The surface this antibody Fv came to cover was built mostly from helices, with loops and a little strand alongside, and it mixed charged, polar and aromatic side chains. It belonged to a PqqD family protein from Bacteroidota, or possibly to one domain of that protein.

Target sequence: MRELLMRILRKKQNLVARRVGDEYILVPVVNKVAEMDKVYTLNEVGAFIWDQIDGKKTVDEIIQAVTHQYEVKRIIAQDDVINFIKKTENIILN

Starting design: VH: QVQLQQPGAELVKPGASVKLSCKASGYTSLYPQDHWVKQRPGRGLEWIGRIQTDSGRTKYNEKFKSKATLTVDKPSSTAYMQLSSLTSEDSAVYYCARIDLRRVFALGYWGQGTTLTVSS VL: QAVVTQESALTTSPGETVTLTCRSSTGFDSTDSYVNWVQEKPDHLFTGLIGGTSKRVPGVPARFSGSLIGDKAALTITGAQTEDEAIYFCALYSDNIYVFGGGTKLTVL

Computed backbone of the complex, before any changes:
């Protein structure tokens, strides 16, 4: 856990983010073609977490951002961020 | 240059209400939070509350829940704090300070404060 | 609610290293609480120095650093300058609220 909290995450390149209705969608683009069968759909909290992945914040700092934005206990924010990382492991870099 | 603009002074009578403004300019933040802080001479700083400009969500210090109301006007990039039922205890300098959640989690940028005088 | 305590005053000299401390009645848990450091200069000029306990605000001189030392949060000024004469506040972020300390007046002679 402590080692994960100190990690700095980066987004893989060639992703397009779009808002479709109430959802936020990440689409991988390979050779200028959207891979629509590999779409990631994010709710509001997921979209916020994604926006916090900037290659500068540690995972701990992203969890802190969630507590500021959503006024939740640290343990809840931590669970949300860790679950987000697991679900998006194929589009983030460590 | 100051990036948070506040009026320098307000003079009001006891029992009235006042609405203090904090206009942000310059760099556009994605997830800004505007925090409000009270300073009286010799009494240090008291955190009043904060408002998220993207959602309007607020959190208040319990001490100030019945005194202060925070709002934001997104088109003008202006945060407001209304203080109600003013007494001499409300005479103070009031600051807005900004946190941008995409950056360091610090009260990094402060307005120059509004001096509120509550006097009959 | 936490009570946050700071030295009321400290004196240092140009070029010296000085450490200001900040203690909380509820303690510091690095996973549940974070410390901000803010500088007040004359005429109500406030500048944030440190957030998240140890991260400098962009543009803040490298001589300012934040850390935890024992049961206290610390602001260390390595090689103090005459312009560092100011009042320094810590603010504890915990349970989605901020609590300020009483401030430390730093004199640089």
């Amino acid at each position: 856990m402590r080692e994960l909290l100190m990690r700095i995450l980066r987004k893989k390149q060639n992703l397009v983010a779009r808002r479709v209705g109430d959802e936020y969608i990440l689409v991988p683009v390979v050779n200028k073609v959207a891979e629509m069968d590999k779409v990631y759909t994010l709710n509001e909290v997921g979209a916020f977490i994604w926006d916090q992945i900037d290659g500068k914040k540690t995972v701990d700092e992203i969890i802190q951002a969630v507590t500021h934005q959503y006024e939740v206990k640290r343990i809840i924010a931590q669970d949300d961020v860790i679950n987000f990382i697991k679900k998006t492991e194929n589009i983030i870099l460590n | 240059q100051v990036q948070l603009q506040q009026p320098g002074a307000e003079l009001v009578k006891p029992g009235a209400s006042v609405k203090l403004s904090c206009k942000a300019s310059g760099y556009t933040s994605l997830y800004p939070q505007d925090h409000w802080v009270k300073q009286r001479p010799g009494r240090g700083l008291e955190w009043i509350g904060r408002i998220q400009t993207d959602s309007g969500r607020t959190k208040y210090n319990e001490k100030f829940k019945s005194k202060a109301t925070l709002t934001v006007d997104k088109p003008s990039s202006t945060a407001y704090m209304q203080l109600s039922s003013l007494t001499s205890e409300d005479s103070a300098v009031y600051y807005c300070a900004r946190i941008d959640l995409r950056r360091v989690f610090a009260l990094g940028y402060w307005g120059q404060g509004t001096t509120l005088t509550v006097s009959s | 609610q936490a009570v946050v305590t700071q030295e009321s005053a400290l004196t240092t000299s140009p070029g010296e290293t000085v450490t200001l401390t900040c203690r909380s009645s509820t303690g510091f848990d690095s996973t549940d609480s974070y410390v901000n450091w803010v500088q007040e200069k004359p005429d109500h000029l406030f500048t944030g120095l440190i957030g998240g306990t140890s991260k400098r605000v962009p543009g803040v001189p490298a001589r300012f650093s934040g850390s935890l030392i024992g049961d206290k949060a610390a602001l260390t000024i390595t090689g103090a300058q005459t312009e560092d004469e100011a009042i320094y506040f810590c603010a504890l972020y915990s349970d989605n609220i901020y609590v300020f300390g009483g401030g430390t007046k730093l004199t640089v002679l």

All structures and outcomes here came from computer prediction, so real binding could be quite different. Residues are numbered sequentially along each chain, without an antibody numbering scheme. Each variant was built on the best design so far, the baseline, and compared with it. The starting design could not be placed reliably on the target.

## Variant 1: three loops at once

We begin with heavy-chain Leu30→Val in CDR-H1, heavy-chain Arg103→Leu in CDR-H3 and light-chain Thr31→Val in CDR-L1. None of the old residues had known partners. The variant ranked worse and was dropped. Its placement remained uncertain, and no edit could be singled out.

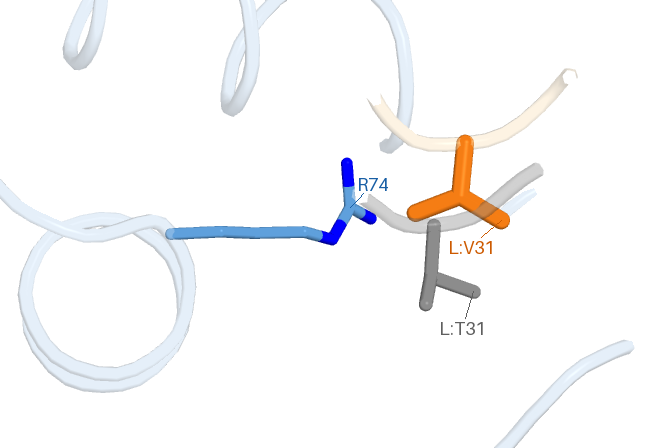
Light-chain Thr31→Val near target Arg74, with the old side chain gray, the new one orange and the target blue. Each close-up shows one of several predicted models, with close polar atoms joined by dashes; the text follows the consensus of the predictions, so the two can differ.

## Variant 2: light-chain 98

Light-chain Tyr98→Gly removed an aromatic side chain from CDR-L3, whose contacts were still undefined. This underperformed in silico, again without a dependable pose. Glycine may have loosened the loop, but there were no contacts to support that inference.

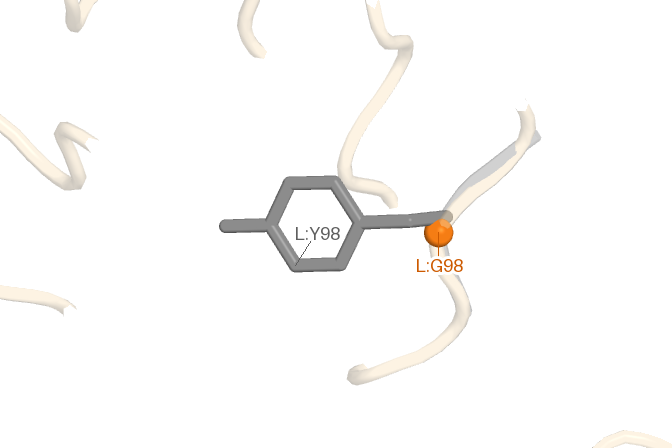
Light-chain Tyr98→Gly, with the old binder laid onto the new pose and no target residue close enough to draw.

## Variant 3: heavy-chain 57

In CDR-H2, heavy-chain Arg57→Phe traded a positive charge, with no assignable partner, for a hydrophobic ring. The edit was expected to hurt, so arginine stayed. The model still could not settle on a position, leaving the cause open.

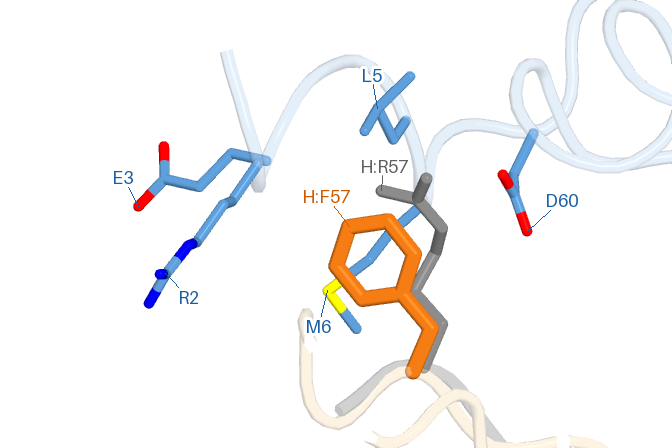
Heavy-chain Arg57→Phe, with the old binder laid onto the new pose near target Arg2, Glu3, Leu5, Met6 and Asp60.

## Variant 4: light-chain 34

Light-chain Tyr34→Asn put a small amide in CDR-L1, where the ring's neighbors were likewise unknown. It ranked lower and offered no reliable contacts to explain why. The starting design remained the baseline.

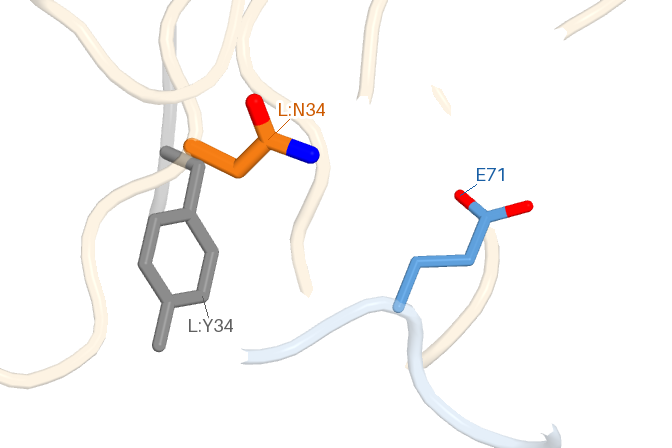
Light-chain Tyr34→Asn, with the old binder laid onto the new pose near target Glu71.

## Variant 5: heavy-chain 30

Heavy-chain Leu30→Lys replaced a hydrophobic CDR-H1 residue, again without known contacts, with a long, positively charged one. This edit was predicted to stabilize the complex and was carried forward. A credible pose appeared, with the lysine forming a salt bridge to Asp51 on a target helix. Leucine could not make that pairing, which plausibly helped fix the antibody's position.

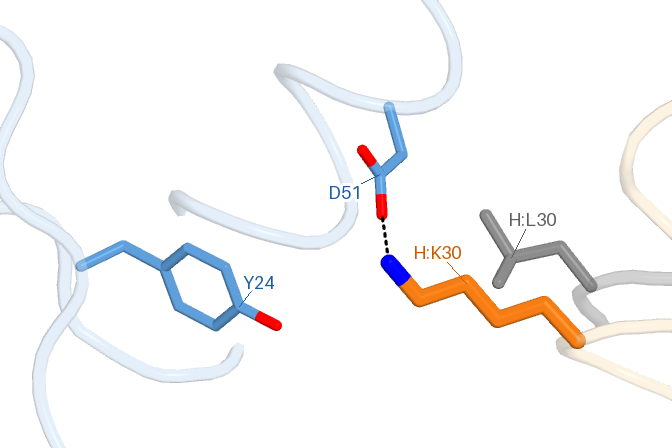
Heavy-chain Leu30→Lys beside target Tyr24 and Asp51.

## Variant 6: light-chain 31

Light-chain Thr31→Asn changed a residue whose backbone hydrogen-bonded to target Arg74. The ranking was essentially unchanged, and the baseline stood. Asparagine kept that bond, as one might expect when the main chain supplies it. Elsewhere, heavy-chain Gln52 gained hydrogen bonds to the backbone of target His68 and Gln69, while light-chain Asn96 lost its bond to the backbone of target Val72.

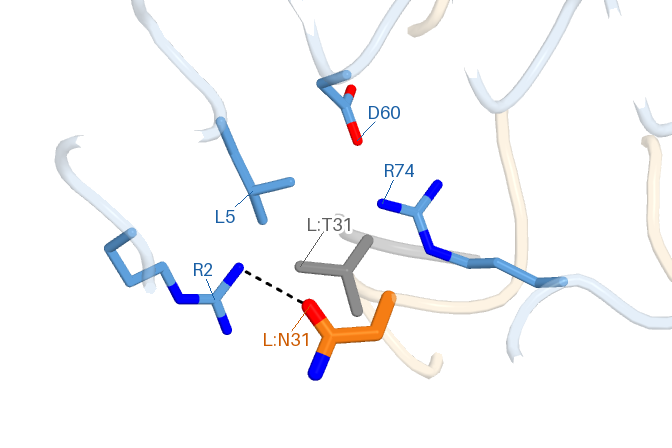
Light-chain Thr31→Asn with target Arg2, Leu5, Asp60 and Arg74.

## Variant 7: heavy-chain 31

Heavy-chain Tyr31→Ile altered a CDR-H1 residue that lay against target Phe48 and Asp51 and hydrogen-bonded to the aspartate. The variant ranked far worse and was discarded. The binder no longer had a well-defined position. Isoleucine has neither a flat ring nor a hydroxyl, and this partly aromatic, partly polar patch probably suited a residue with both.

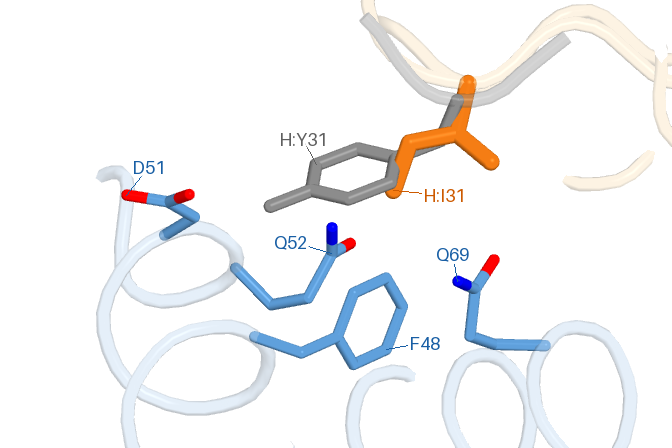
Heavy-chain Tyr31→Ile with target Phe48, Asp51, Gln52 and Gln69.

## Variant 8: both CDR3 loops

Heavy-chain Arg102→Asn and Phe105→Pro came together with light-chain Tyr93→Trp. The arginine's backbone had hydrogen-bonded to target Lys57, and the phenylalanine had rested on target Lys57, Glu61, Gln64 and Ala65. The tyrosine had hydrogen-bonded to target Thr67 and leaned on His68.

The trio outperformed the baseline in silico and replaced it. Asparagine only grazed the target, proline sat on Ala65, and tryptophan both packed against and hydrogen-bonded to Thr67 and His68. Light-chain Tyr34 also came to rest on target His68, and light-chain Lys55 on Glu61. A larger ring and a stiffer CDR-H3 may have improved the fit along this helix, but the credit could not be divided.

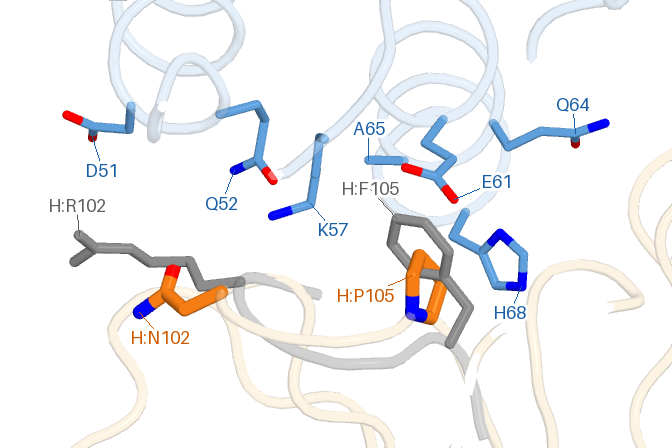
Heavy-chain Phe105→Pro and Arg102→Asn with target Lys57, Glu61, Gln64, Ala65 and His68.

## Variant 9: heavy-chain 99

At the base of CDR-H3, heavy-chain Ile99→Arg replaced a residue that only brushed target His68. It ranked far lower and was rejected. No trustworthy pose survived. A long, charged side chain may have been hard to accommodate there, so a light contact did not necessarily mean spare room.

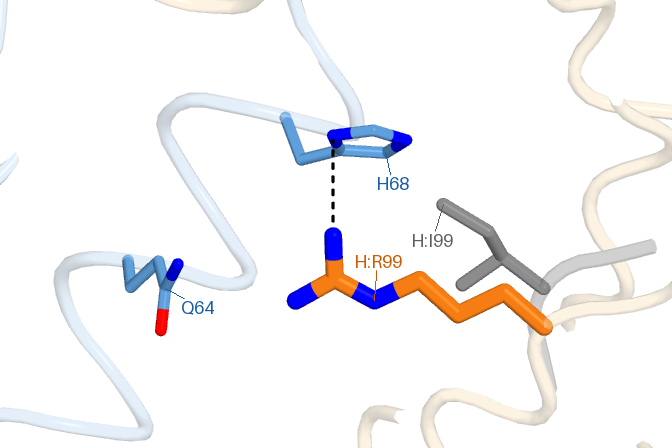
Heavy-chain Ile99→Arg near target Gln64 and His68.

## Variant 10: heavy-chain 30, 31 and 52

Next came heavy-chain Lys30→Arg, Tyr31→Lys and Gln52→Glu. The lysine had formed the salt bridge with target Asp51, while the tyrosine had hydrogen-bonded to Asp51 and packed on it, Phe48 and Gln69. The glutamine, in CDR-H2, had touched target Gln69 and hydrogen-bonded to its backbone.

This combination underperformed badly in silico and was dropped. Arginine preserved the salt bridge, but the new lysine retained only the packing on Phe48. Glutamate hydrogen-bonded to Gln69 without the backbone link, and several light-chain contacts disappeared. Given variant 7, losing the tyrosine was a reasonable suspect, though the other edits could have contributed.

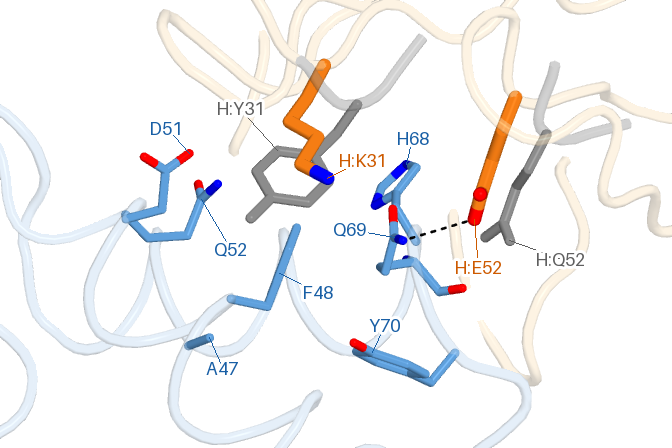
Heavy-chain Tyr31→Lys and Gln52→Glu with target Phe48, Asp51, His68 and Gln69.

## Variant 11: light-chain 96

Light-chain Asn96→Tyr enlarged a CDR-L3 residue that hydrogen-bonded to the backbone of target Val72. It ranked about level with the baseline and was not adopted. Tyrosine lay against target Glu71 and Val72 and hydrogen-bonded to the backbone of Val72 and Lys73. Meanwhile, target Glu71 switched its salt bridge from heavy-chain Lys59 to Arg50, and light-chain Thr31 lost its bond to Arg74. Gains and losses may simply have cancelled.

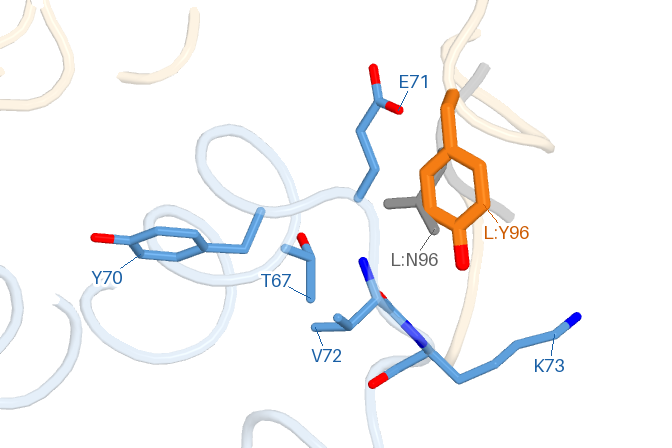
Light-chain Asn96→Tyr with target Glu71, Val72 and Lys73.

## Variant 12: heavy-chain 101 and light-chain 31

Heavy-chain Leu101→Phe was paired with light-chain Thr31→Asp. The CDR-H3 leucine had packed against target Phe48, His68 and Gln69, with its backbone hydrogen-bonded to Lys57. The threonine's backbone had bonded to target Arg74.

The pair ranked higher and became the baseline. Phenylalanine kept only the backbone bond, and aspartate rested against Arg74, a suitable charge match although no salt bridge appeared. Heavy-chain Ile99 settled onto target His68, and heavy-chain Arg50 replaced Lys59 as the partner of target Glu71. The benefit may have come from this wider adjustment, and neither edit was tested alone.

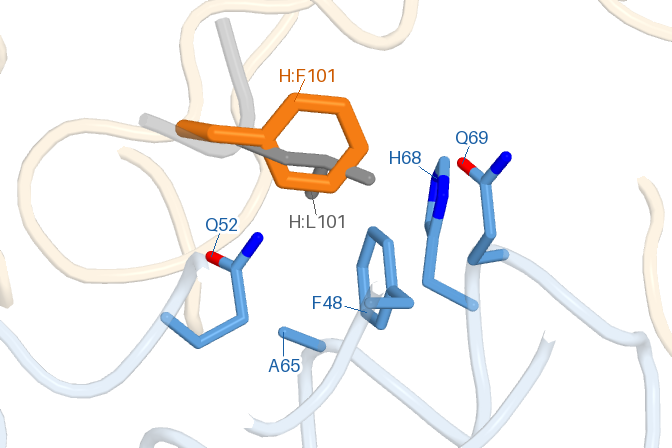
Heavy-chain Leu101→Phe with target Phe48, Gln52, Ala65, His68 and Gln69.

## Variant 13: light-chain 52 and 98

Light-chain Gly52→Ala added a methyl group in CDR-L2, where glycine just reached target Gln64. Alongside it, light-chain Tyr98→Phe removed a hydroxyl that hydrogen-bonded to target His68. Together they were predicted to destabilize the complex severely, and both were discarded. The pose became unreliable. The missing hydrogen bond, crowding by alanine, or both could have been responsible.

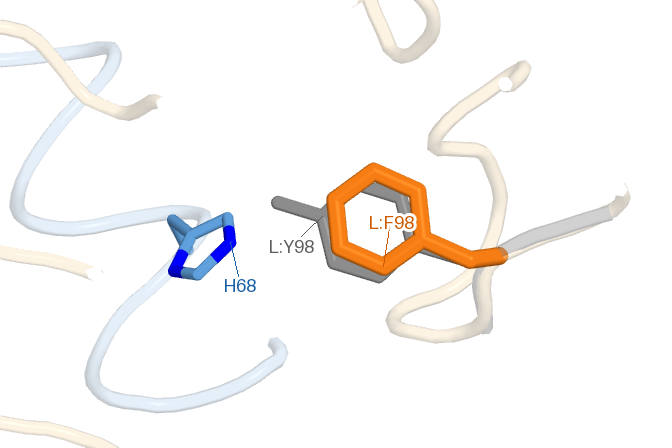
Light-chain Tyr98→Phe near target His68, with the variant laid onto the earlier design's pose.

## Variant 14: heavy-chain 54

Heavy-chain Asp54→Arg reversed a CDR-H2 charge that sat close to the similarly negative target Glu44. The edit was expected to help and was kept. Relief of that repulsion was a possible reason, but the contacts explained the gain poorly. Arginine itself lay near another like charge, target Arg19. Heavy-chain Lys30 also lost its salt bridge to target Asp51, and heavy-chain Tyr31 its hydrogen bond there, so neither link appeared essential by this stage.

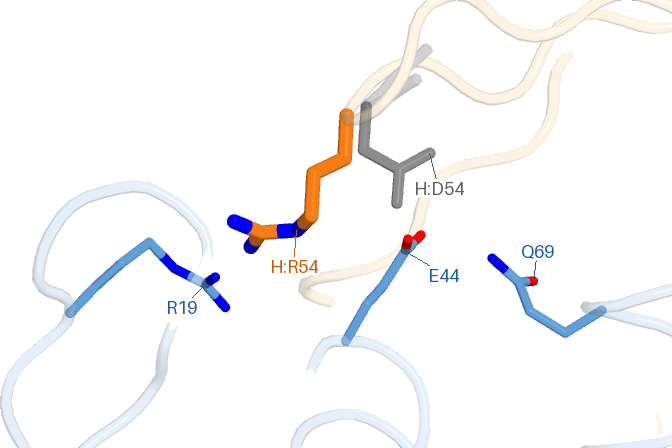
Heavy-chain Asp54→Arg with target Arg19, Glu44 and Gln69.

## Variant 15: light-chain 34

Light-chain Tyr34→Ile substituted a branched side chain for a ring that packed on target Gln64. The variant ranked much lower, leaving the baseline in place. Isoleucine touched both Gln64 and His68, and heavy-chain Phe101 gained contact with target Ala65, while heavy-chain Val104 lost Gln64. These shifts hardly explained so large a drop. Since asparagine had also fared worse here, the ring may have helped shape the binding surface.

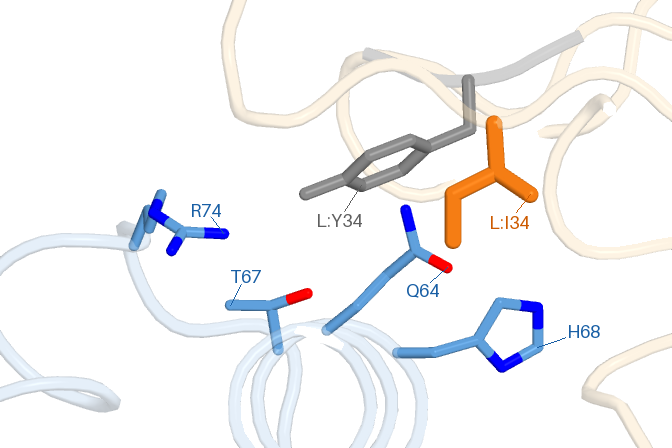
Light-chain Tyr34→Ile with target Gln64, Thr67, His68 and Arg74.

## What the target wanted

The best design overall was variant 14, which ranked far above the start and had a confidently predicted interface. It carried heavy-chain Leu30→Lys, Asp54→Arg, Leu101→Phe, Arg102→Asn and Phe105→Pro, with light-chain Thr31→Asp and Tyr93→Trp.

Final design: VH: QVQLQQPGAELVKPGASVKLSCKASGYTSKYPQDHWVKQRPGRGLEWIGRIQTRSGRTKYNEKFKSKATLTVDKPSSTAYMQLSSLTSEDSAVYYCARIDFNRVPALGYWGQGTTLTVSS VL: QAVVTQESALTTSPGETVTLTCRSSTGFDSDDSYVNWVQEKPDHLFTGLIGGTSKRVPGVPARFSGSLIGDKAALTITGAQTEDEAIYFCALWSDNIYVFGGGTKLTVL

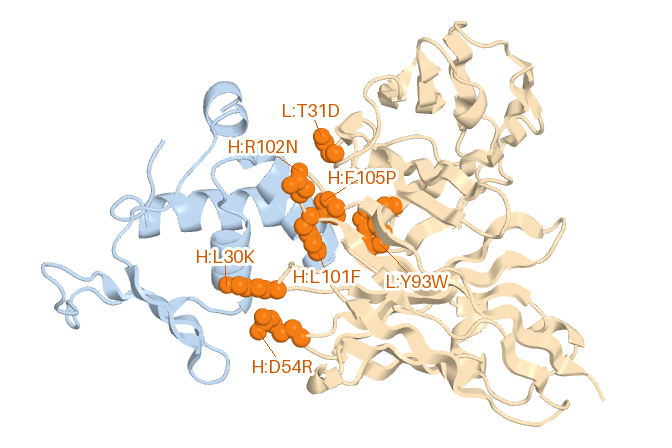
The whole final complex, with the target pale blue, the binder pale orange and side chains that differ from the start as orange spheres.

The predictions favored a close fit around target His68. Heavy-chain Ile99 and Pro105 and light-chain Trp93 supplied nonpolar packing, while heavy-chain Gln33 and light-chain Tyr98 supplied hydrogen bonds. Along the same helix, heavy-chain Val104 and light-chain Tyr34 covered target Gln64. On target Phe48, the favored design placed aromatic rings, heavy-chain Tyr31 and Phe101.

Around this core, the modelled interface largely matched charges. Heavy-chain Arg50 paired with target Glu71, heavy-chain Arg57 with Glu44, and heavy-chain Arg103 and light-chain Lys55 with Glu61. Light-chain Asp31 and Asp32 lay against target Arg74 and Lys73, respectively. Lysine at heavy-chain 30 and arginine at heavy-chain 54 were also favored, though neither ended in a salt bridge.

The predictions argued against replacing the tyrosines at heavy-chain 31 and light-chain 34 and 98, putting a long charged residue at heavy-chain 99, or trading heavy-chain Arg57 for phenylalanine. Extra contacts alone did not guarantee a higher rank. What the predictions favored was aromatic and compact nonpolar side chains on the helices, with complementary charges around them.